Client: The target is a glycosyltransferase family 9 protein from Proteus mirabilis: MPNALINKHIIGLQLQSFPAKAYRDWPIEHFLQLAKQIMTHDEQAYFLLLGGKESQQVAIELAKKIGTEHCLALAGQVSMRENAAIMAHLSLYIGVDTGPTHLAGALGIPMVAMYHSYHPGCYLAPLQHSCCHIIQHPIALADASREDSMSDISVANVWHAVSDILNGIKVKQ

The starting minibinder is: MLSLEERIDELAEEVRELASPRLARRLDSSVKVYKKQIRRFEDSSVDSEEVWWDFDEAEDEFFEVVHEILKESR

The two are predicted to dock like this:
């Protein structure tokens, strides 16, 4: 970890899943609004923007909007093994239904994971992880459609889960 | 708590009784592939984005079959 990050709360944002099935992804504008809200409440917040090569341009654009002094676009810049090493240093992981989210769970990282109606978190999330906040799209599996939008998971709902984790970090010091 | 593989087996078992013979065979195949990709993903010796893509694709196929079974059973 760079020395500049030693006193920071390092927050990983897993931006996208599988490009052909992007309906599982949370809107980039929602990630931006969440990052802004986190920065308002945590001066030590620093964001790592994660993903594969398919997310590289999106991550660069998001980093500019957040402010490059507060985040680093790593999507498409690191190997799977390097990504795992980086993830082990996260204070908080925020992600969607994708392979890296399972890795965060296996590493025991405090996390918020968001699941589309078509792919329920009760089957997919790392349930053995005590600090994993699951945010489920409100439509039930039996009524689900690929056309259901992840935008239905509001920034406020994700923020409530994030704030619980961040407050726990502060209390534990 | 159940592992990911165990929870996938549980869901598959729940919906299998509703499936036509064709969809039951497709379901069984999708579970087999998904478990292979879960194990491959957990193997830290593999250092490729292709592993992430194959893992996500196997999940997608599994849930597609589940949804097709649920749709046909109505």
């Amino acid at each position: 970890m760079p020395n500049a990050l030693i006193n920071k709360h390092i927050i990983g944002l897993q931006l996208q899943s599988f490009p052909a099935k992007a309906y599982r992804d949370w809107p980039i504008e929602h990630f931006l609004q969440l990052a802004k809200q986190i920065m308002t409440h945590d001066e030590q917040a620093y964001f790592l923007l994660l993903g594969g090569k398919e997310s590289q341009q999106v991550a660069i654009e998001l980093a500019k909007k957040i402010g490059t002094e507060h985040c680093l676009a790593l999507a498409g810049q690191v190997s799977m093994r390097e990504n795992a090493a980086i993830m082990a240093h996260l204070s908080l992981y925020i992600g969607v239904d994708t392979g890296p989210t399972h890795l965060a769970g296996a590493l025991g990282i405090p996390m918020v994971a968001m699941y589309h109606s078509y792919h329920p978190g009760c089957y997919l999330a790392p349930l053995q992880h005590s600090c994993c906040h699951i945010i489920q799209h409100p439509i039930a599996l039996a009524d689900a459609s690929r056309e259901d939008s992840m935008s239905d998971i509001s920034v406020a709902n994700v923020w409530h889960a994030v704030s619980d984790i961040l407050n726990g970090i502060k209390v534990k010091q | 708590m159940l592992s990911l593989e165990e929870r996938i087996d549980e869901l598959a078992e729940e919906v299998r009784e509703l499936a036509s013979p064709r969809l039951a065979r497709r379901l069984d195949s999708s579970v087999k592939v998904y478990k292979k990709q879960i194990r491959r993903f957990e193997d830290s010796s593999v250092d490729s984005e292709e592993v992430w893509w194959d893992f996500d694709e196997a999940e997608d196929e599994f849930f597609e079959v589940v949804h097709e079974i649920l749709k046909e059973s109505r």

Consultant: Every structure and binding effect here is a computational prediction, with no experimental measurement behind it.

Client: What does E59Q do to the binder?

Consultant: It is predicted to be beneficial. In the binder's third helix, E59 forms a salt bridge with target R24 and a hydrogen bond with H119, but sits near the negative D97. Glutamine gives up those bonds and hydrogen-bonds to D97 instead, still resting against target L124. Relief of charge repulsion probably outweighs the lost bridge. This variant becomes the working design.

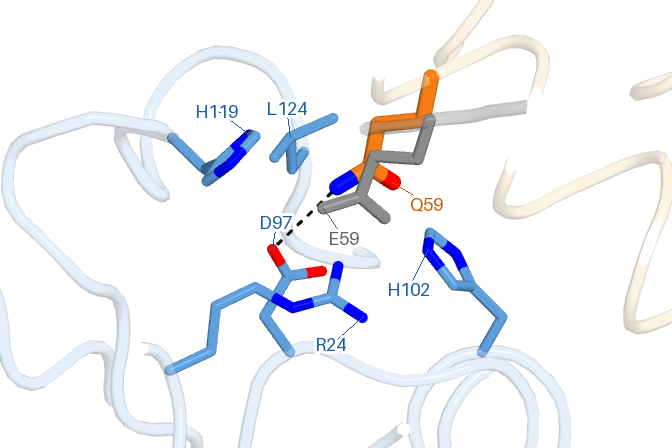
E59Q beside target R24, D97, H119 and L124, with the old side chain gray, the new one orange and target residues blue. In every panel, a dashed line is a polar contact in that particular model; a bond that most other predictions lack is treated as absent in the text.

Client: What about E64K, further along that helix?

Consultant: The swap is predicted to be neutral, so it is not kept. E64 hydrogen-bonds to target Y118 and pairs with R146. Lysine loses both bonds and lies against R146 despite their shared positive charge. The contacts don't explain this tolerance, but they suggest the salt bridge is dispensable.

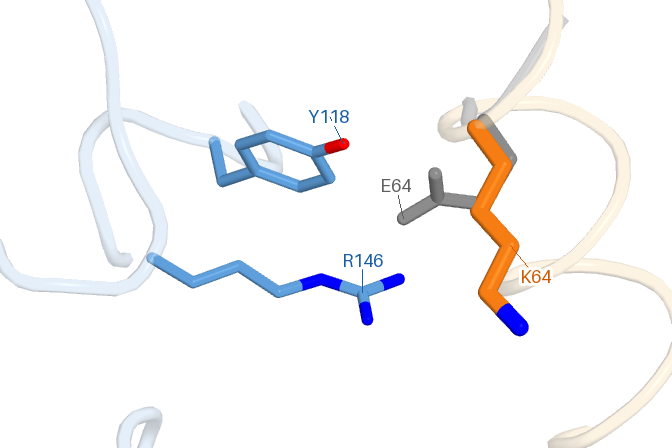
E64K with target Y118 and R146.

Client: And R7G+S48T+F63R?

Consultant: That variant is predicted to be strongly deleterious. No reliable bound arrangement emerges, so only the old contacts can guide us. R7, in the binder's first helix, hydrogen-bonds to the backbone of target C122, Y123 and A125. F63 nestles against target H119, P120 and L124, while S48, in a loop, only grazes target M80. Removing the arginine or putting a charge against that largely nonpolar patch could each be costly.

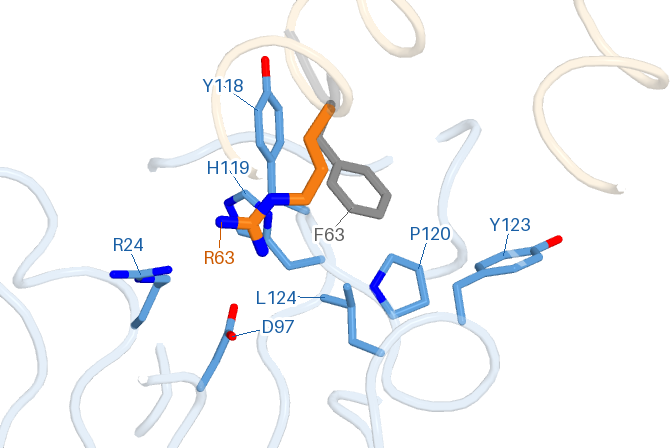
F63R laid onto the earlier design's pose, near target H119, P120 and L124.

Client: How does D60E+E64D fare?

Consultant: The pair is predicted to be beneficial. Binder D60 merely leans on target K21. The longer glutamate keeps that contact, hydrogen-bonds to Y23 and H119, and forms salt bridges with R24 and R146. At binder position 64, aspartate preserves the bonds to target Y118 and R146. Extra reach into a basic region is a plausible explanation, though neither swap is tested alone. Both join the working design.

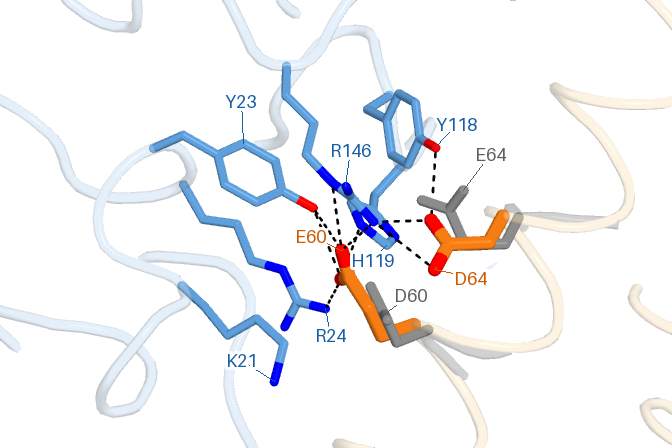
D60E+E64D among target K21, Y23, R24, Y118, H119 and R146.

Client: What happens with S45M in the second helix?

Consultant: Here the effect is predicted to be neutral. Serine hardly reaches target M80, whereas methionine meets target L103, as does the neighboring binder V46. The added nonpolar contact brings no clear advantage, and S45 stays.

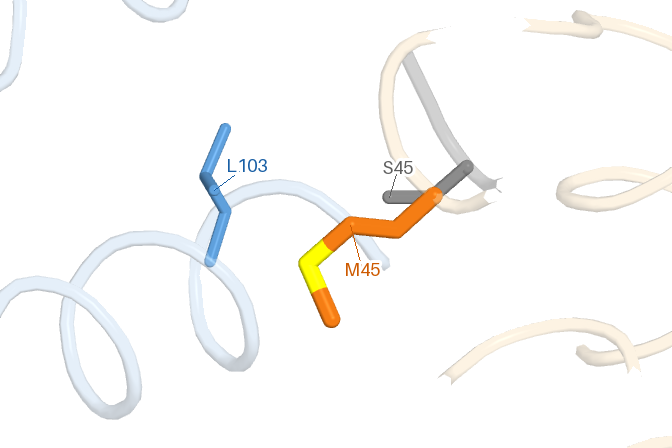
S45M with target L103.

Client: How about L4D+E49L+E57D?

Consultant: Together they are predicted to be highly deleterious. Binder L4, in the first helix, rests on target L124, and aspartate loses that contact. In the third helix, L49 fits more closely against target M80 than glutamate does, and D57 retains the salt bridge to target K21. Binder Q59 also loses its bond to target D97. I suspect the charge replacing a nonpolar contact at position 4, but the swaps aren't separated.

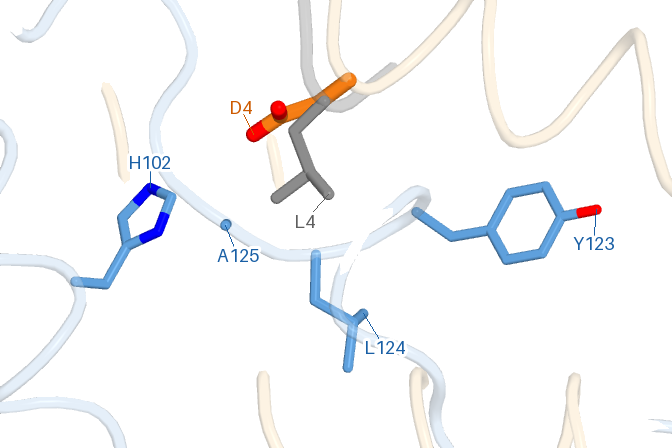
L4D near target H102, Y123, L124 and A125.

Client: What if the variant is L2G+L4D?

Consultant: This too is predicted to be strongly deleterious. L2, near the binder's tip, has no lasting target contact, and glycine only brushes target L127. D4 again leaves target L124, while binder M1 and F41 lose touch with target L127 and G99. The recurrence strengthens the case against aspartate here, although glycine might also loosen the start of the helix.

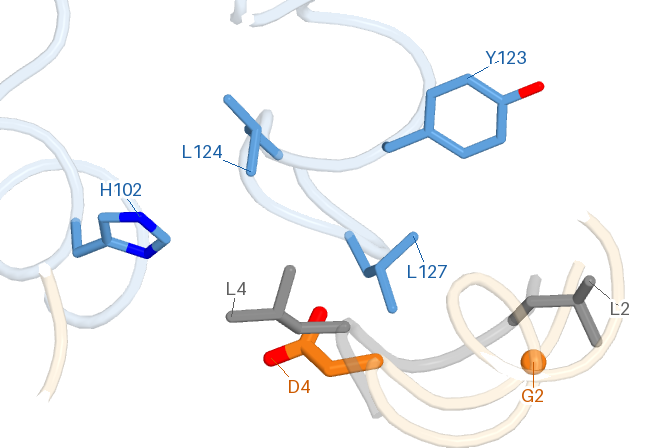
L2G+L4D near target H102, Y123, L124 and L127.

Client: And S48F by itself?

Consultant: It is predicted to be deleterious, by a wide margin. The small loop serine scarcely meets target M80, whereas phenylalanine presses against M80 and G99. Meanwhile, binder D47 loses its salt bridge to target R81, and binder R7 loses backbone bonds to target Y123 and A125. The ring may shift how the whole binder sits, gaining local contact at the expense of bonds elsewhere.

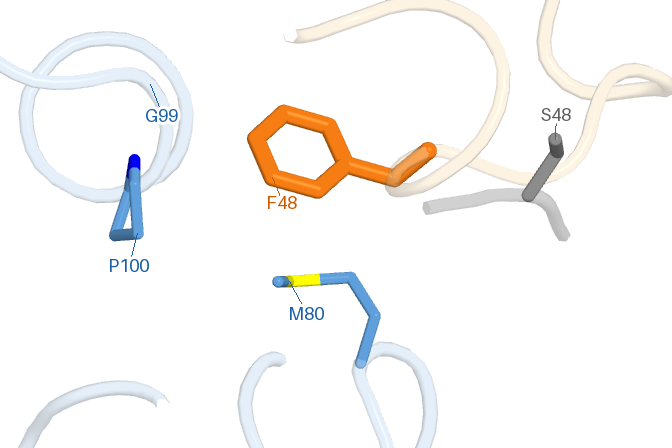
S48F with target M80, G99 and P100.

Client: What does E57D do alone?

Consultant: Shortening this acid is predicted to be neutral. Either side chain forms a salt bridge with target K21, so length seems unimportant here. That also makes it an unlikely cause of the loss with L4D+E49L+E57D. The working design keeps E57.

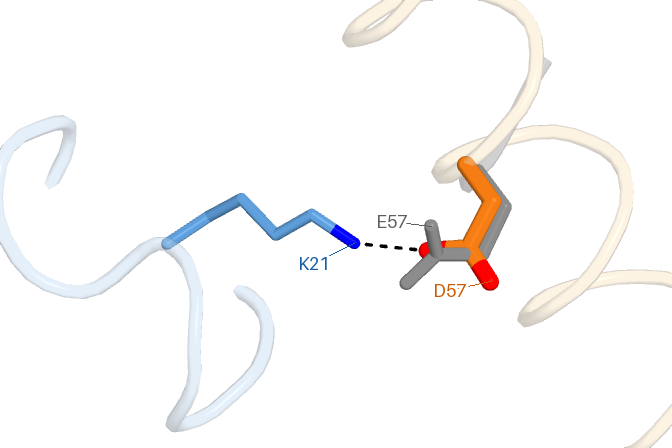
E57D with target K21.

Client: What is the outlook for L4F+R7K?

Consultant: The combination is predicted to be deleterious. F4 maintains contact with target L124 and adds H102. K7 still lies along target Y123 and L127, but bonds only to the backbone of A125, losing the bonds to C122 and Y123. Arginine's branched tip can donate hydrogen bonds over a wider span, so charge alone may not suffice. The bulkier F4 could also contribute.

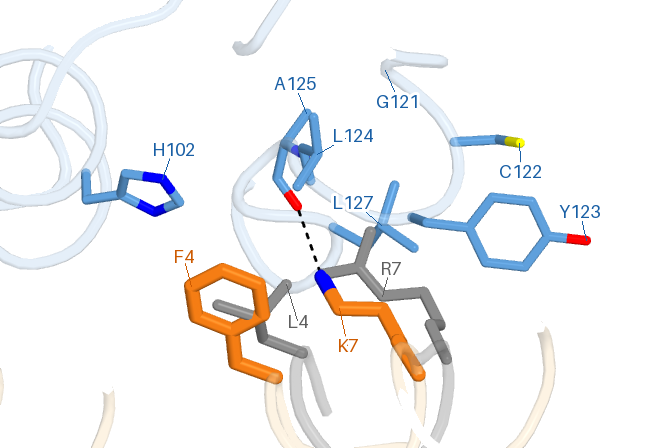
L4F+R7K beside target H102, C122, Y123, L124, A125 and L127.

Client: And R7Y+D64N?

Consultant: This variant is predicted to be markedly deleterious. Tyrosine preserves position 7's contact with target Y123 and L127, but none of its backbone bonds. N64 hydrogen-bonds to target Y118 and R146 without a salt bridge, and binder E60 loses its bridge to target R24. Since position 64 tolerated even lysine earlier, losing R7 is the likelier cause.

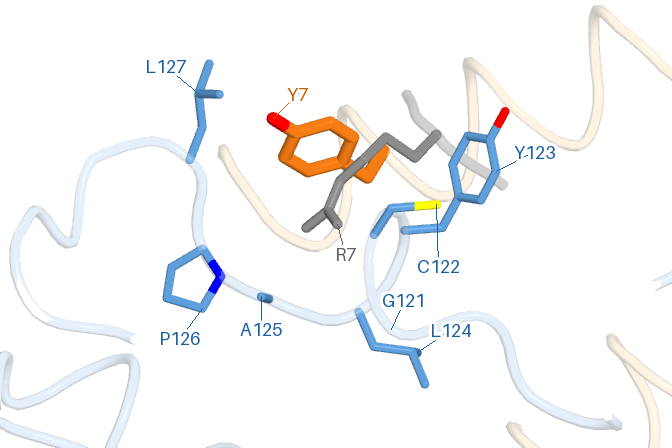
R7Y along the target stretch from G121 to L127.

Client: What about V46L in the second helix?

Consultant: That swap is predicted to be neutral. Valine skims target M80, R81 and A84, and leucine makes no consistent target contact. Binder W52 picks up contact with target G99 and L103, to no evident benefit. The working design is unchanged.

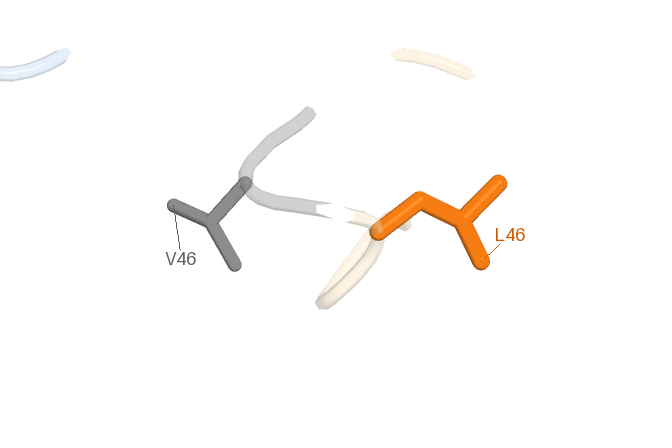
V46L with the old binder laid onto the new pose and no target residue close enough to draw.

Client: How does R7F+V66Y+H67F come out?

Consultant: It is predicted to be strongly deleterious. F7 touches target P120 and Y123 but cannot supply arginine's hydrogen bonds. In the third helix, V66 just reaches target L141, and Y66 finds no stable partner. F67 stays against target Y118 and L141 and adds A144, but loses histidine's bond to the Y118 backbone. Trading backbone bonds for ring contacts seems a poor exchange, though no single swap can be blamed.

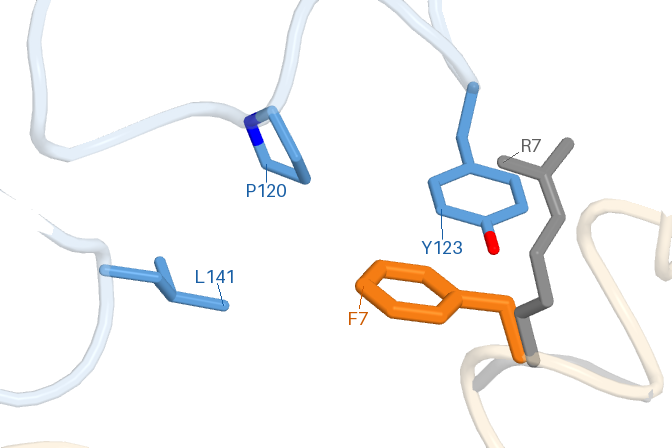
R7F with target P120, Y123 and L141, the old binder laid onto the new pose.

Client: What does S45P change?

Consultant: Proline is predicted to be neutral. Like serine, it makes only glancing contact with target M80. With methionine also tolerated, this binder position appears peripheral. S45 remains.

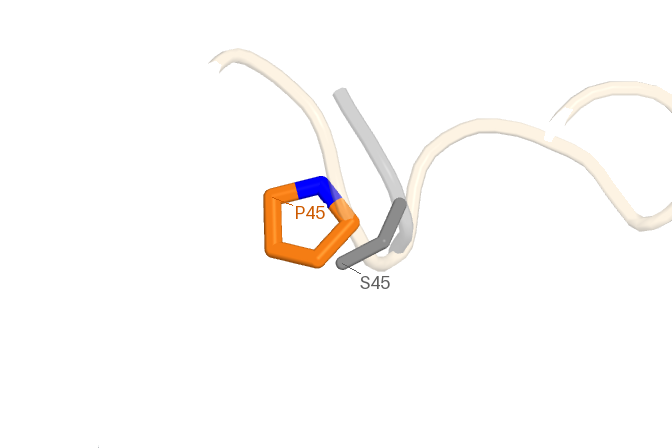
S45P, with no target residue close enough to draw.

Client: And L11V+D56E?

Consultant: These swaps together are predicted to be severely deleterious. In the first helix, valine keeps leucine's contact with target Y123. In the third, D56 lies against target F18 and forms salt bridges with K21 and R24. Glutamate loses all of these, instead touching target P19 and bonding to the G99 backbone. Binder R7 also loses its bond to target C122. The longer acid may overshoot its partners, though L11V could share the blame.

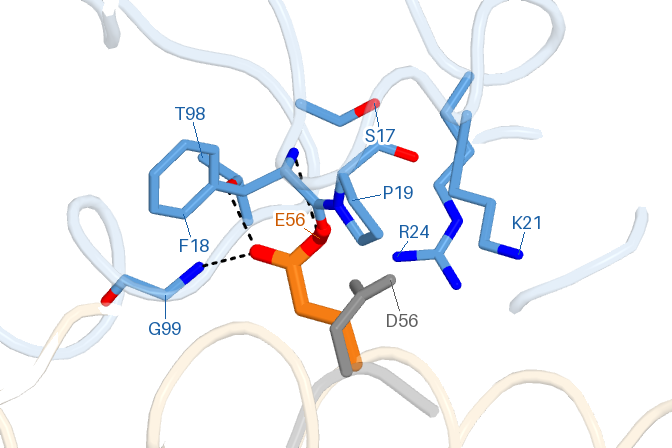
D56E among target F18, P19, K21, R24 and G99.

Client: How does E49I do?

Consultant: Its effect is predicted to be neutral, and it is not adopted. Glutamate makes little contact with target M80, while isoleucine settles against M80 and F18. As at binder position 45, more nonpolar contact near the edge does not amount to a gain.

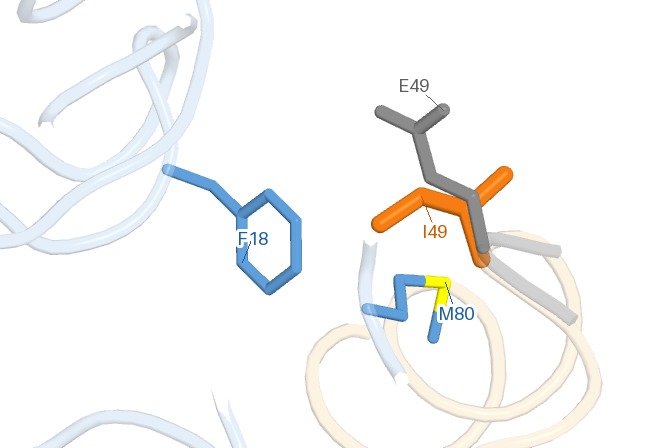
E49I with target F18 and M80.

Client: What about V46L+W53K+F63M?

Consultant: This variant is predicted to be beneficial and becomes the working design. L46 now sits against target R81 and A84, which valine only skims. K53 keeps tryptophan's contact with target F18 but not P19. M63 covers the same target patch as phenylalanine: Y118, H119, P120 and L124. Flexible methionine might fit it better, but the contacts don't reveal the source of the gain. V46L alone was neutral, which points to the other swaps or the combination.

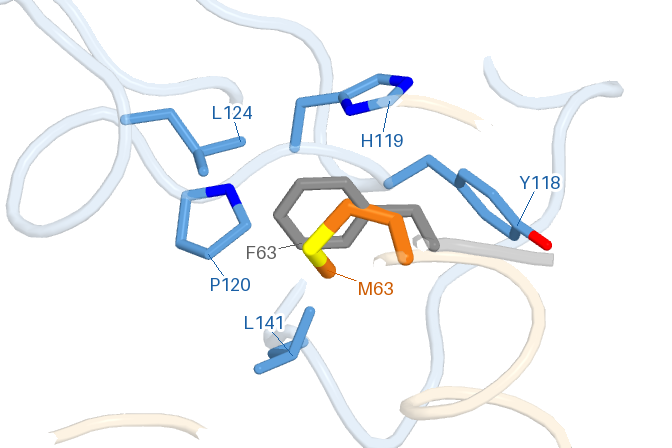
F63M against target Y118, H119, P120 and L124.

Client: Which design is best overall?

Consultant: That one, carrying V46L+W53K+E59Q+D60E+F63M+E64D. It is predicted to be far better than the start, with a confidently modelled interface: MLSLEERIDELAEEVRELASPRLARRLDSSVKVYKKQIRRFEDSSLDSEEVWKDFDEAQEEFMDVVHEILKESR

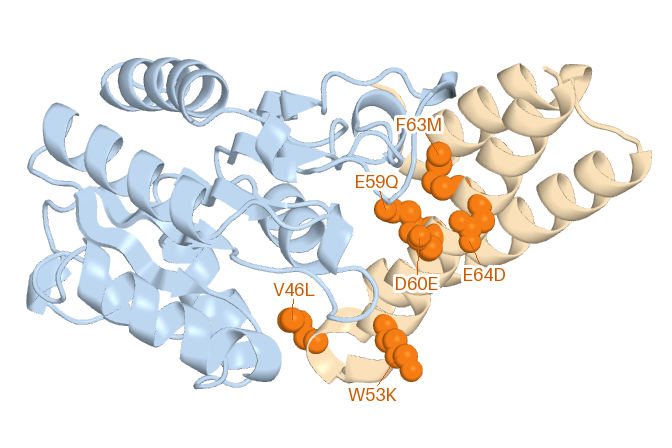
The final complex, with the target pale blue, the binder pale orange and side chains that differ from the start as orange spheres.

Client: So what does this target want from a binder?

Consultant: In the first helix, the predictions favor leucine at position 4 against target L124, and arginine at 7 bonding to the backbone of target C122, Y123 and A125. Every variant altering either does worse, though always alongside other swaps.

In the third helix, they favor a short acid at 56 for target K21 and R24, neutral glutamine at 59 beside target D97, and a longer acid at 60 reaching target Y23, H119 and R146. Position 63 appears to suit a nonpolar side chain such as methionine, and histidine at 67 offers a backbone bond to target Y118. Of these preferences, only glutamine at 59 rests on an isolated swap. Binder F41, W52 and F55 line the target surface around G99, but are never varied.

Binder positions 45, 49, 57 and 64 look more forgiving. The predictions argue against a bulky ring at 48, a negative charge facing target D97, and probably a charge at 4 or 63. Above all, they discourage adding nonpolar contact at the cost of well-placed hydrogen bonds and salt bridges.